# Redesigning a minibinder against an SKP1-like protein

The target is an SKP1-like protein from Mesangiospermae.

Target sequence: MSSTRMIELKSSDGEIFEVEEAVALESETIKHMLEADCADTFFPLPNVTSKILAKVIEYCKRHVEAVAAKPAEGVLVAADKMTDEELKAFDADFVKVDQGTLFDLILAANYLNIKSLLDLTCQTVADMIKGKTPEEIRKTFNIKDDSTPEEEEEVRRENAWAFE

Starting binder sequence: MKLLEHLSDDDRKRLEEKMILLQKIARRQHRKNMSELDEIMRERFKNLTEEEREELREIRKEMEKDFPEVLKYLMKKLVESFEDQ

The predicted pose of the binder on its target:
């Protein structure tokens, strides 16, 4: 006999989301907390709003469903092929959000250590910047155009690995 | 092979300028998120137990510790985008 254990996640604005353990385990952070204290199934996330947490849960549910849809051993079906295409389409649509939401998802994915979500969202930001001039980037993100020499030097030091 | 070792001076300057801009964007979002957490703490702090207050302080510390890692990951993705050209 098996049963589905439920995990409670509390957003910064106080909303509680109840998710199946399999969904919560997409987060390595939550996985490690459960391994340390398996009786504590309540996780406050004061750095994640309910809007962002709902989206994170949506992502994790869809990806868990994609794995669960795989047949048991010995079953070869086109359903695995269709699930992969559906998941790719889901991911592409998932990141069609405003830039503020995109950055909030990056931070949530990093905090919760959901590597596939972090990869997806960071790649999306890189793609947005790739094809733009610095002036276009400043306009798109409303950035002031006044870097000091000290700021430029700091960026060079922090990112020297890219140029050496 | 490290593609960046072979960038022209112009491409290197272009990448560097975009890295400065991405850093500004990411730092602004981080400050916004920290400000939102601080506002939540101010609104709820009197009604929290001391254990809950300490938990929020530790989460705040975690967010500050994690931000440099997020920034480096973003920079890595931007650098990789130059390799795809």
């Amino acid at each position: 006999m098996s049963s589905t254990r439920m995990i409670e996640l509390k957003s910064s604005d106080g909303e509680i989301f109840e998710v199946e353990e399999a969904v919560a385990l997409e987060s390595e952070t939550i996985k490690h907390m459960l391994e340390a204290d398996c009786a504590d199934t309540f996780f406050p996330l004061p750095n994640v709003t309910s809007k962002i947490l709902a989206k994170v849960i949506e992502y994790c549910k869809r990806h868990v469903e994609a794995v669960a849809a795989k047949p048991a051993e010995g079953v070869l079906v086109a359903a695995d092929k269709m699930t992969d295409e559906e998941l790719k389409a889901f991911d592409a649509d998932f990141v069609k959000v405003d830039q503020g939401t995109l950055f909030d998802l990056i931070l949530a994915a990093n905090y919760l250590n959901i590597k596939s979500l972090l990869d997806l969202t960071c790649q999306t930001v890189a793609d947005m910047i790739k094809g733009k001039t610095p002036e276009e980037i400043r306009k798109t993100f409303n950035i002031k155009d006044d870097s000091t020499p000290e700021e430029e030097e700091e960026v060079r030091r922090e990112n020297a690995w890219a140029f050496e | 092979m490290k593609l960046l070792e072979h960038l022209s001076d112009d491409d290197r300057k272009r990448l560097e300028e975009k890295m400065i801009l991405l850093q500004k964007i990411a730092r602004r979002q981080h400050r916004k998120n920290m400000s939102e957490l601080d506002e939540i703490m101010r609104e709820r702090f009197k009604n929290l137990t001391e254990e809950e207050r300490e938990e929020l302080r530790e989460i705040r510390k975690e967010m500050e510790k994690d931000f440099p890692e997020v920034l480096k990951y973003l920079m890595k993705k931007l650098v990789e985008s130059f390799e795809d050209q």

Every structure and binding effect here is a computational prediction, not a measurement.

## Met63Phe and Asp66Gly

The first design changes the binder's methionine 63 to phenylalanine and aspartate 66 to glycine. Both sit in the second helix, where Met63 meets the target's Asn47 and Asp66 grazes its Asn110 and Tyr111.

Against the target, this variant is predicted to perform on par with the starting design, which remains the baseline. Phe63 also reaches the target's Leu107 and Tyr111, and the Gly66 backbone hydrogen-bonds to Asn110, but contacts lost elsewhere may offset these gains.

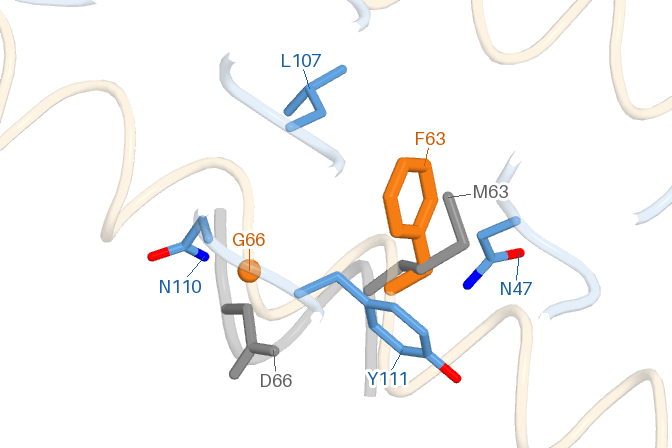
Met63Phe and Asp66Gly near the target's Asn47, Leu107, Asn110 and Tyr111, with old side chains gray, new ones orange and target residues blue. Each close-up shows one of several predicted models, with close polar atoms joined by dashes; some don't hold up in repeat predictions, and the text doesn't count them.

## Glu17Asp and Leu74Phe

Next come glutamate 17 to aspartate and leucine 74 to phenylalanine. Glu17, in the first helix, touches the target's Pro134 and forms a salt bridge with its Arg138. Leu74 rests against the target's Cys122 and Val125.

As a result, predicted affinity falls sharply, and the binder has no reliable placement. The larger ring may crowd the site around Leu74, though the shortened acid could also contribute.

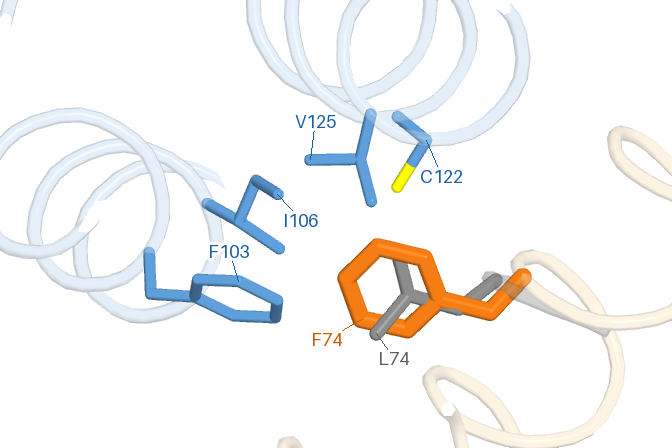
Leu74Phe with the target's Phe103, Ile106, Cys122 and Val125.

## Arg12Ser and Met19Gln

This design changes arginine 12 to serine and methionine 19 to glutamine. Both original residues lean on the target's Phe163, and Met19 also touches its Asn159.

Modelled recognition of the target is much poorer. Ser12 makes no stable contact, while Gln19 keeps methionine's partners but brings a polar amide to the aromatic ring. Either change could weaken the greasy cover over Phe163.

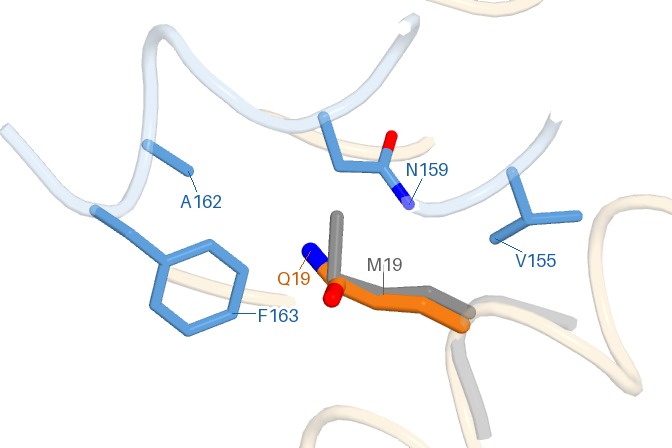
Met19Gln with the target's Val155, Asn159, Ala162 and Phe163.

## Arg12Tyr and Leu22Ser

Here the substitutions are arginine 12 to tyrosine and leucine 22 to serine. The original side chains contact the target's Phe163 and Phe103, respectively.

The variant is predicted to perform far worse than the baseline, and its position on the target is uncertain. Serine plausibly leaves a polar gap in a hydrophobic patch. However, both designs that replace Arg12 fare badly, so Leu22 cannot take all the blame.

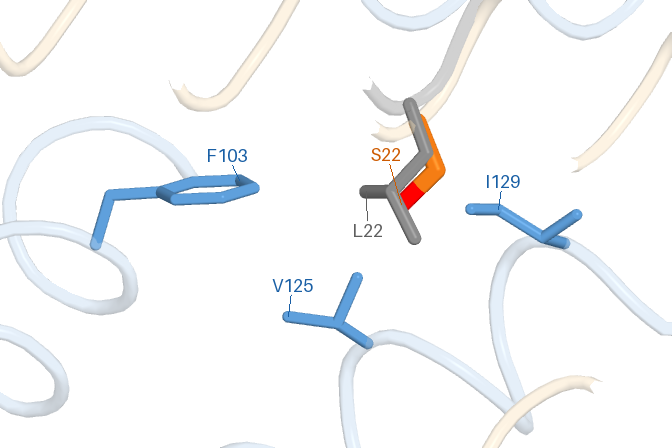
Leu22Ser with the target's Phe103, Val125 and Ile129.

## Val70His and Met75His

In the second helix, this design changes valine 70 to histidine and methionine 75 to histidine. Val70 sits against the target's Leu107 and Asn110, while Met75 only brushes its Asn159 and Trp161.

With these substitutions, computed affinity drops steeply and no dependable binding arrangement emerges. A polar ring may be a poor fit for valine's compact site, although the effects of the two histidines cannot be separated.

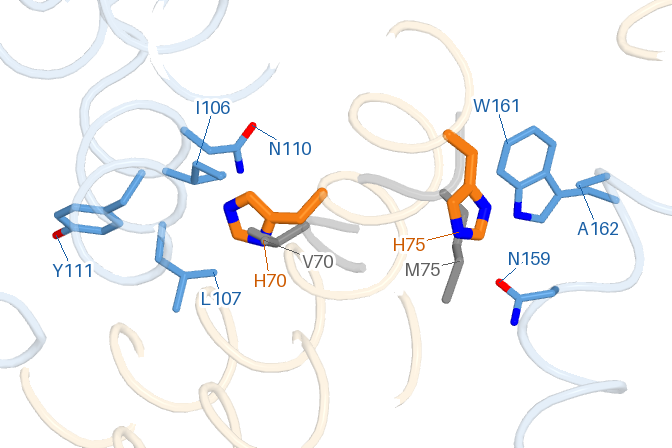
Val70His and Met75His with target residues including Leu107, Asn110, Asn159 and Trp161.

## Ile25Met and Asp84Trp

The next pair is isoleucine 25 to methionine and aspartate 84 to tryptophan. Ile25 nestles among the target's Phe103, Phe141 and Ile143. Asp84, near the binder's end, has no lasting partner.

Predicted recognition is intact, and the baseline stays. Met25 keeps the same neighbors, suggesting that a flexible hydrophobic chain can stand in for isoleucine. Trp84 finds nothing to hold.

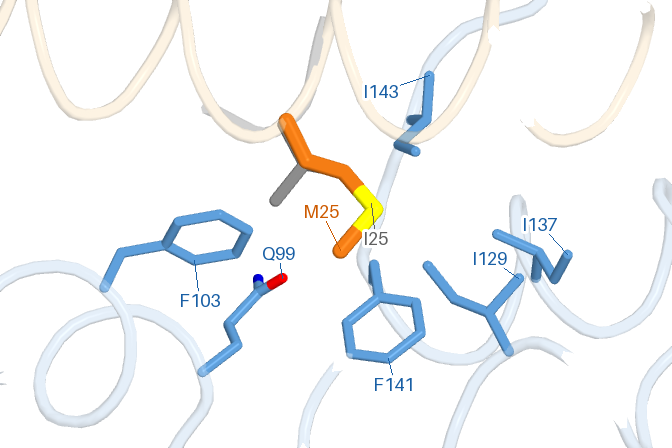
Ile25Met with target residues including Phe103, Phe141 and Ile143.

## Glu17Leu and Arg28Asp

This design changes glutamate 17 to leucine and arginine 28 to aspartate. Glu17 pairs with the target's Arg138, and Arg28 hydrogen-bonds to the target backbone at Phe141 and Asn142.

The variant is expected to bind on par with the baseline. Leu17 still touches Pro134, Asp28 disengages, and the binder's Lys24 gains a salt bridge to the target's Glu151. Neither original polar interaction looks essential, which makes Leu74Phe the likelier cause of the earlier drop with Glu17Asp.

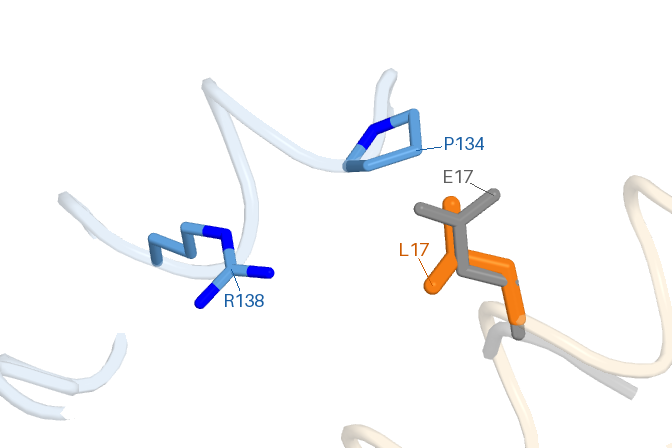
Glu17Leu with the target's Pro134 and Arg138.

## Arg28His and Val70Trp

Now the substitutions are arginine 28 to histidine and valine 70 to tryptophan. Arg28 bonds to the target backbone at Phe141 and Asn142, and Val70 contacts the target's Leu107 and Asn110.

Together they greatly decrease predicted affinity. His28 has no consistent partner, and Trp70 trades Leu107 for the target's Ile106. Since aspartate at 28 loses the same bonds without evident cost, suspicion falls on position 70, where both histidine and tryptophan may be too bulky.

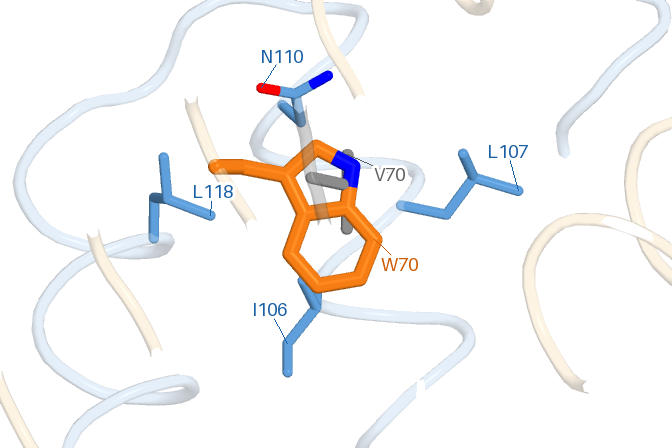
Val70Trp with the target's Ile106, Leu107, Asn110 and Leu118.

## Lys18Val and Ile25Tyr

This design changes lysine 18 to valine and isoleucine 25 to tyrosine. Lys18 lies along the target's Ile129 and Ile137 and hydrogen-bonds to its backbone at Lys130 and Lys132. Ile25 occupies the target's Phe103, Phe141 and Ile143 cluster.

Modelled recognition is poorer. Val18 retains only Ile137, while Tyr25 keeps isoleucine's partners. Losing lysine's backbone bonds is a likely cost, though tyrosine's bulk may matter too.

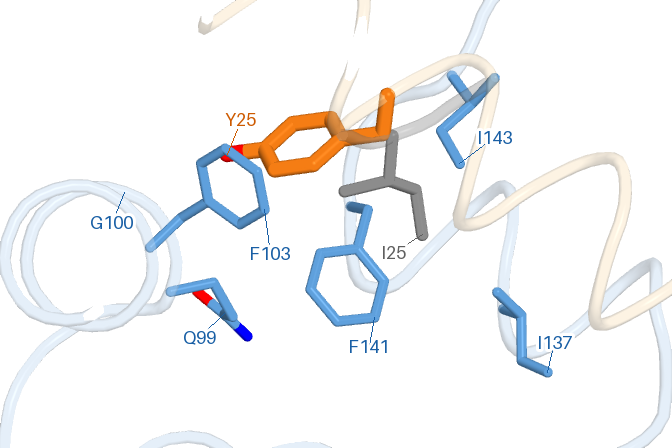
Ile25Tyr with target residues including Phe103, Phe141 and Ile143.

## Lys18Arg and Leu78Met

Here the changes are lysine 18 to arginine and leucine 78 to methionine. Both original residues touch the target's Ile129, with Lys18 also reaching its Ile137 and nearby backbone.

This variant is predicted to perform worse than the baseline. Met78 keeps Ile129, but Arg18 loses Ile137 and the backbone bond to Lys130. Taken with the valine design, this suggests that lysine's shape matters and positive charge alone is not enough.

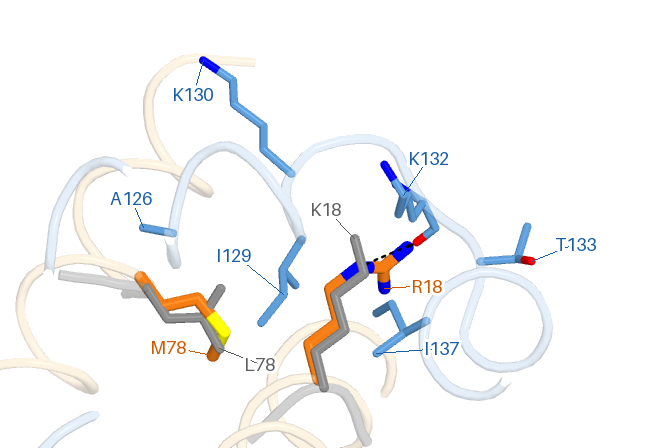
Lys18Arg and Leu78Met with target residues including Ile129, Lys130, Lys132 and Ile137.

## Ile40Phe and Ser81Asp

This design changes isoleucine 40 to phenylalanine and serine 81 to aspartate. Ile40 touches Ser12 in a target loop, and Ser81 touches the target's Lys130.

As a result, computed affinity decreases. Phe40 shifts to the target's Asp13. Asp81 hydrogen-bonds to the target's Gln123 but sits near its Asp127, where repulsion may outweigh the new bond.

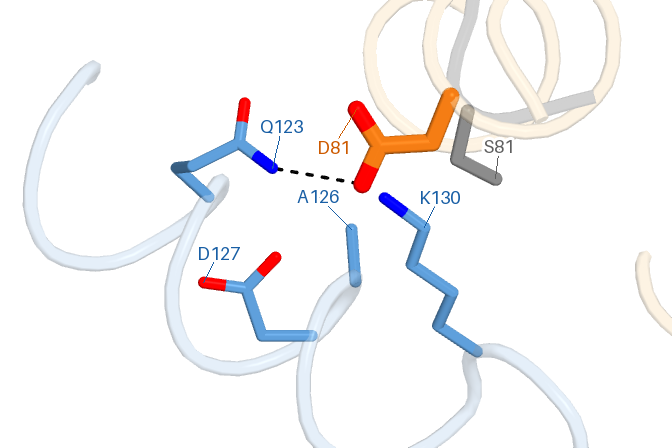
Ser81Asp with the target's Gln123, Ala126, Asp127 and Lys130.

## Leu4Gly and Lys72Trp

Next are leucine 4 to glycine and lysine 72 to tryptophan. Leu4, in the binder's opening loop, rests on the target's Ala162, while Lys72 skims its Trp161.

Predicted recognition weakens. Trp72 now lies against Trp161, but Gly4 hardly reaches Ala162. The new aromatic contact may not repay the loss of a hydrophobic anchor and the extra flexibility of glycine.

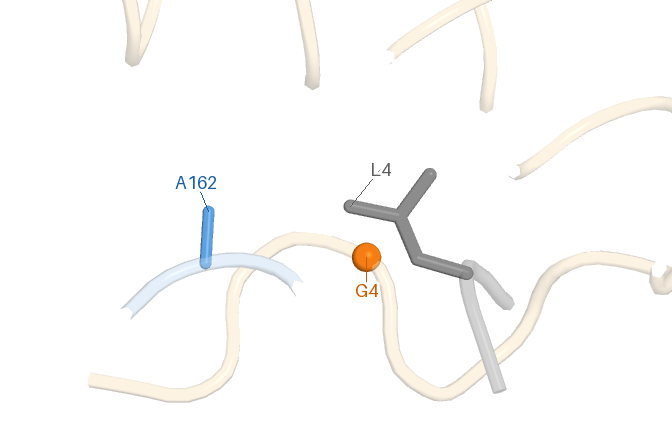
Leu4Gly with the target's Ala162.

## Arg27Phe and Asp66Gly

This design pairs arginine 27 to phenylalanine with aspartate 66 to glycine. Arg27 forms a salt bridge with the target's Glu158, and Asp66 lightly touches its Asn110 and Tyr111.

The variant is expected to bind about as well as the baseline, which is retained. Phe27 makes no steady contact and Gly66 only grazes Asn110. The salt bridge apparently contributes little, perhaps because water competes for the charges.

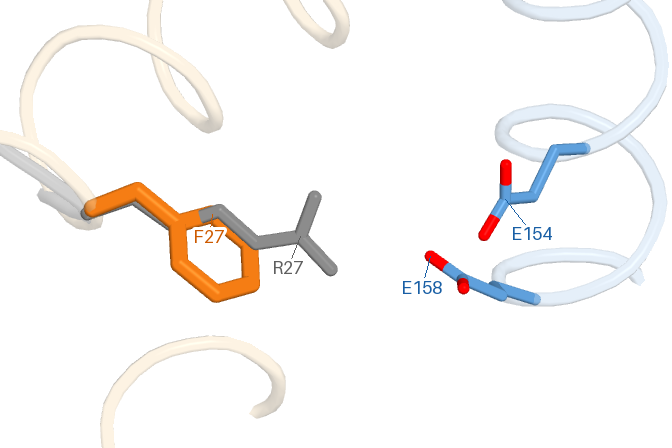
Arg27Phe with the target's Glu154 and Glu158.

## Arg28Gln and Pro68Ile

The substitutions here are arginine 28 to glutamine and proline 68 to isoleucine. Arg28 bonds to the target backbone at Phe141 and Asn142. Pro68 sits in the second helix without a regular target partner.

With this pair, predicted affinity increases, and the design becomes the baseline. Gln28 keeps the Phe141 bond, and Ile68 stays off the target. Elsewhere, the binder's Lys24 and Asn33 engage the target's Glu151 and Asp104, but those contacts also appear in designs that do not improve. Replacing proline may steady the helix, though neither substitution is tested alone.

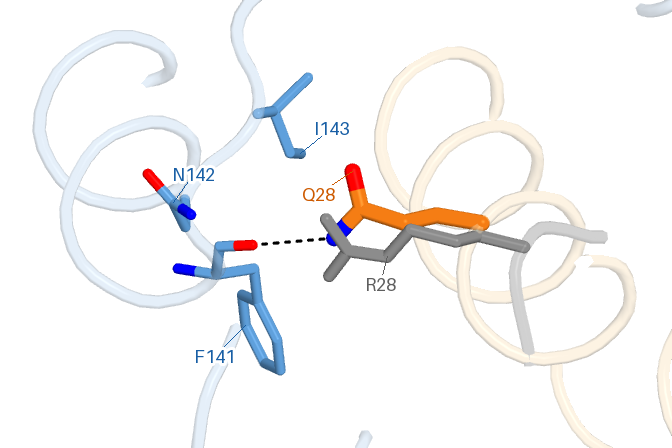
Arg28Gln with the target's Phe141, Asn142 and Ile143.

## Ile20Asn and Met75Gln

On the new baseline, this design changes isoleucine 20 to asparagine and methionine 75 to glutamine. Ile20 contacts the target's Glu152 and Val155, and Met75 now rests on its Asn159.

Modelled recognition is poorer. Both amides hydrogen-bond to Asn159, and Gln75 also bonds to the target's Trp161. However, Asn20 loses Glu152, and the binder's Lys24 loses its salt bridge. The new bonds probably fail to compensate for burying polar groups in place of hydrophobic ones.

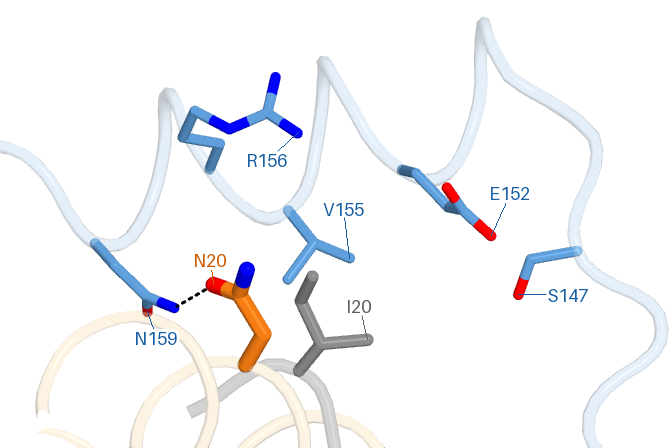
Ile20Asn with target residues including Glu152, Val155 and Asn159.

## Met1Ser and Asp66Asn

Next come methionine 1 to serine and aspartate 66 to asparagine. In the current baseline, Met1 touches the target's Trp161, while Asp66 hydrogen-bonds to its Asn47 and lies against its Tyr111.

The variant is predicted to outperform the baseline and replaces it. Ser1 makes only glancing contacts. Asn66 stays against Tyr111 and hydrogen-bonds to the target's Asn110 and the backbone of Leu107 and Tyr111. Unlike aspartate or glycine, asparagine has a side chain that can donate hydrogen bonds. That plausibly explains the gain, although Ser1 may share the credit.

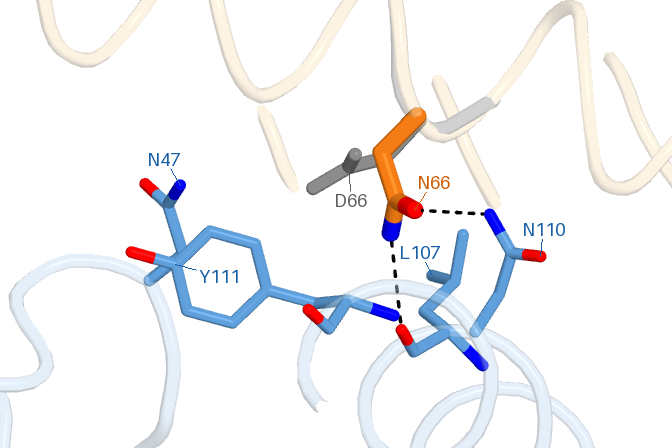
Asp66Asn with the target's Asn47, Leu107, Asn110 and Tyr111.

## Glu16Met and Tyr73His

This design changes glutamate 16 to methionine and tyrosine 73 to histidine. Glu16 touches the target's Phe163 and forms a salt bridge with its Arg156. Tyr73 covers the target's Leu118 and Cys122 and hydrogen-bonds to its Asp119.

Computed affinity holds, and the baseline is unchanged. Met16 keeps both neighbors without the salt bridge, while His73 keeps Leu118 and bonds to the target's Asn110 instead. Retained packing and an exchanged hydrogen bond may be enough.

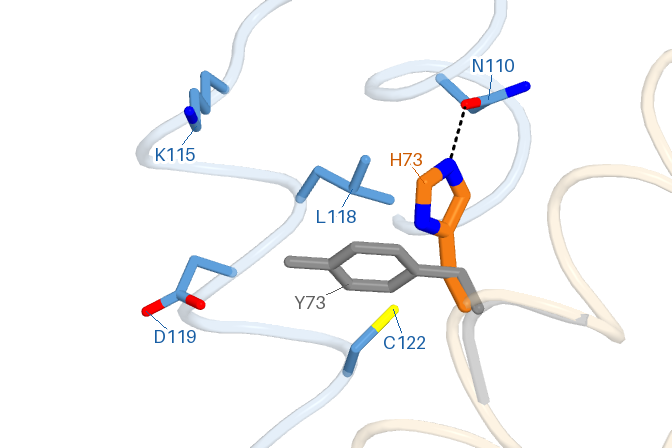
Tyr73His with target residues including Asn110, Leu118, Asp119 and Cys122.

## Ala26Met and Arg27Gln

Here the substitutions are alanine 26 to methionine and arginine 27 to glutamine. Ala26 touches the target's Phe103, and Arg27 now forms salt bridges with its Glu154 and Glu158.

Predicted recognition stays about level, so neither substitution is kept. Met26 still contacts Phe103, and Gln27 has no lasting partner. As with phenylalanine at 27, the salt bridges appear dispensable.

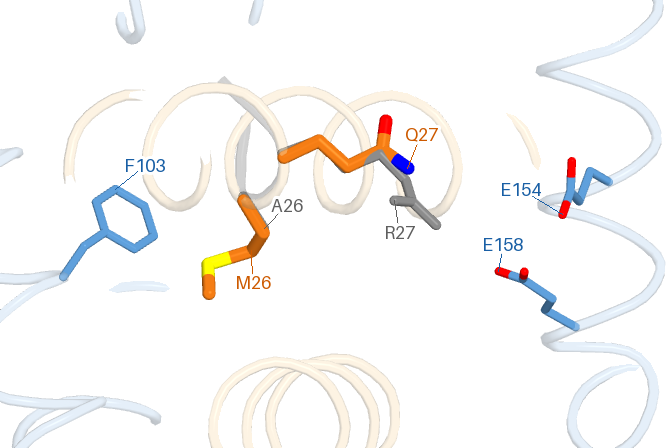
Ala26Met and Arg27Gln with the target's Phe103, Glu154 and Glu158.

## What this target wants from a binder

The best design carries methionine 1 to serine, arginine 28 to glutamine, aspartate 66 to asparagine and proline 68 to isoleucine. It is predicted to bind far better than the starting design, with a confidently modelled interface.

Final binder sequence: SKLLEHLSDDDRKRLEEKMILLQKIARQQHRKNMSELDEIMRERFKNLTEEEREELREIRKEMEKNFIEVLKYLMKKLVESFEDQ

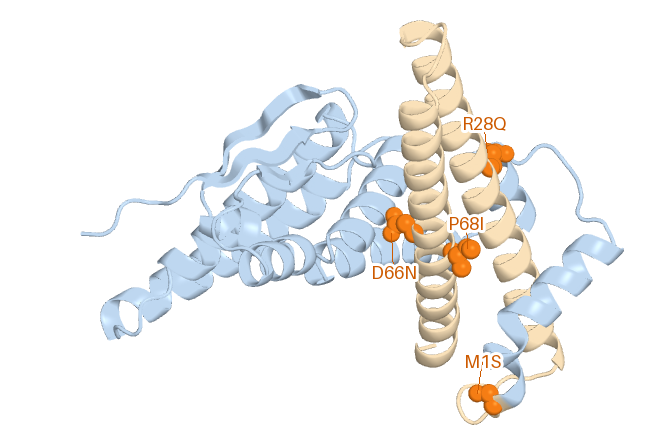
The final complex, with the target pale blue, the binder pale orange and the substituted side chains as orange spheres.

Because substitutions come in pairs, preferences at single positions remain inferences. The predictions favor a hydrophobic face spanning both binder helices. On the first, Met19 covers the target's Phe163, Ile20 its Val155, Leu22 its Ile129, and isoleucine or methionine at 25 its Phe141 and Ile143. On the second, compact Val70 and Leu74 fit beside the target's Phe103, Leu107 and Val125.

The models also favor polar side chains that reach the target backbone: lysine at binder position 18, asparagine at 66 and possibly glutamine at 28. Isoleucine in place of proline at 68 may help indirectly, and Leu4 and Arg12 are safest left alone. Salt bridges from binder positions 16, 17 and 27 look optional.

The predictions argue against rings at binder positions 70 and 74, polar replacements at 19, 20, 22 and 75, and an acid at 81 beside the target's Asp127.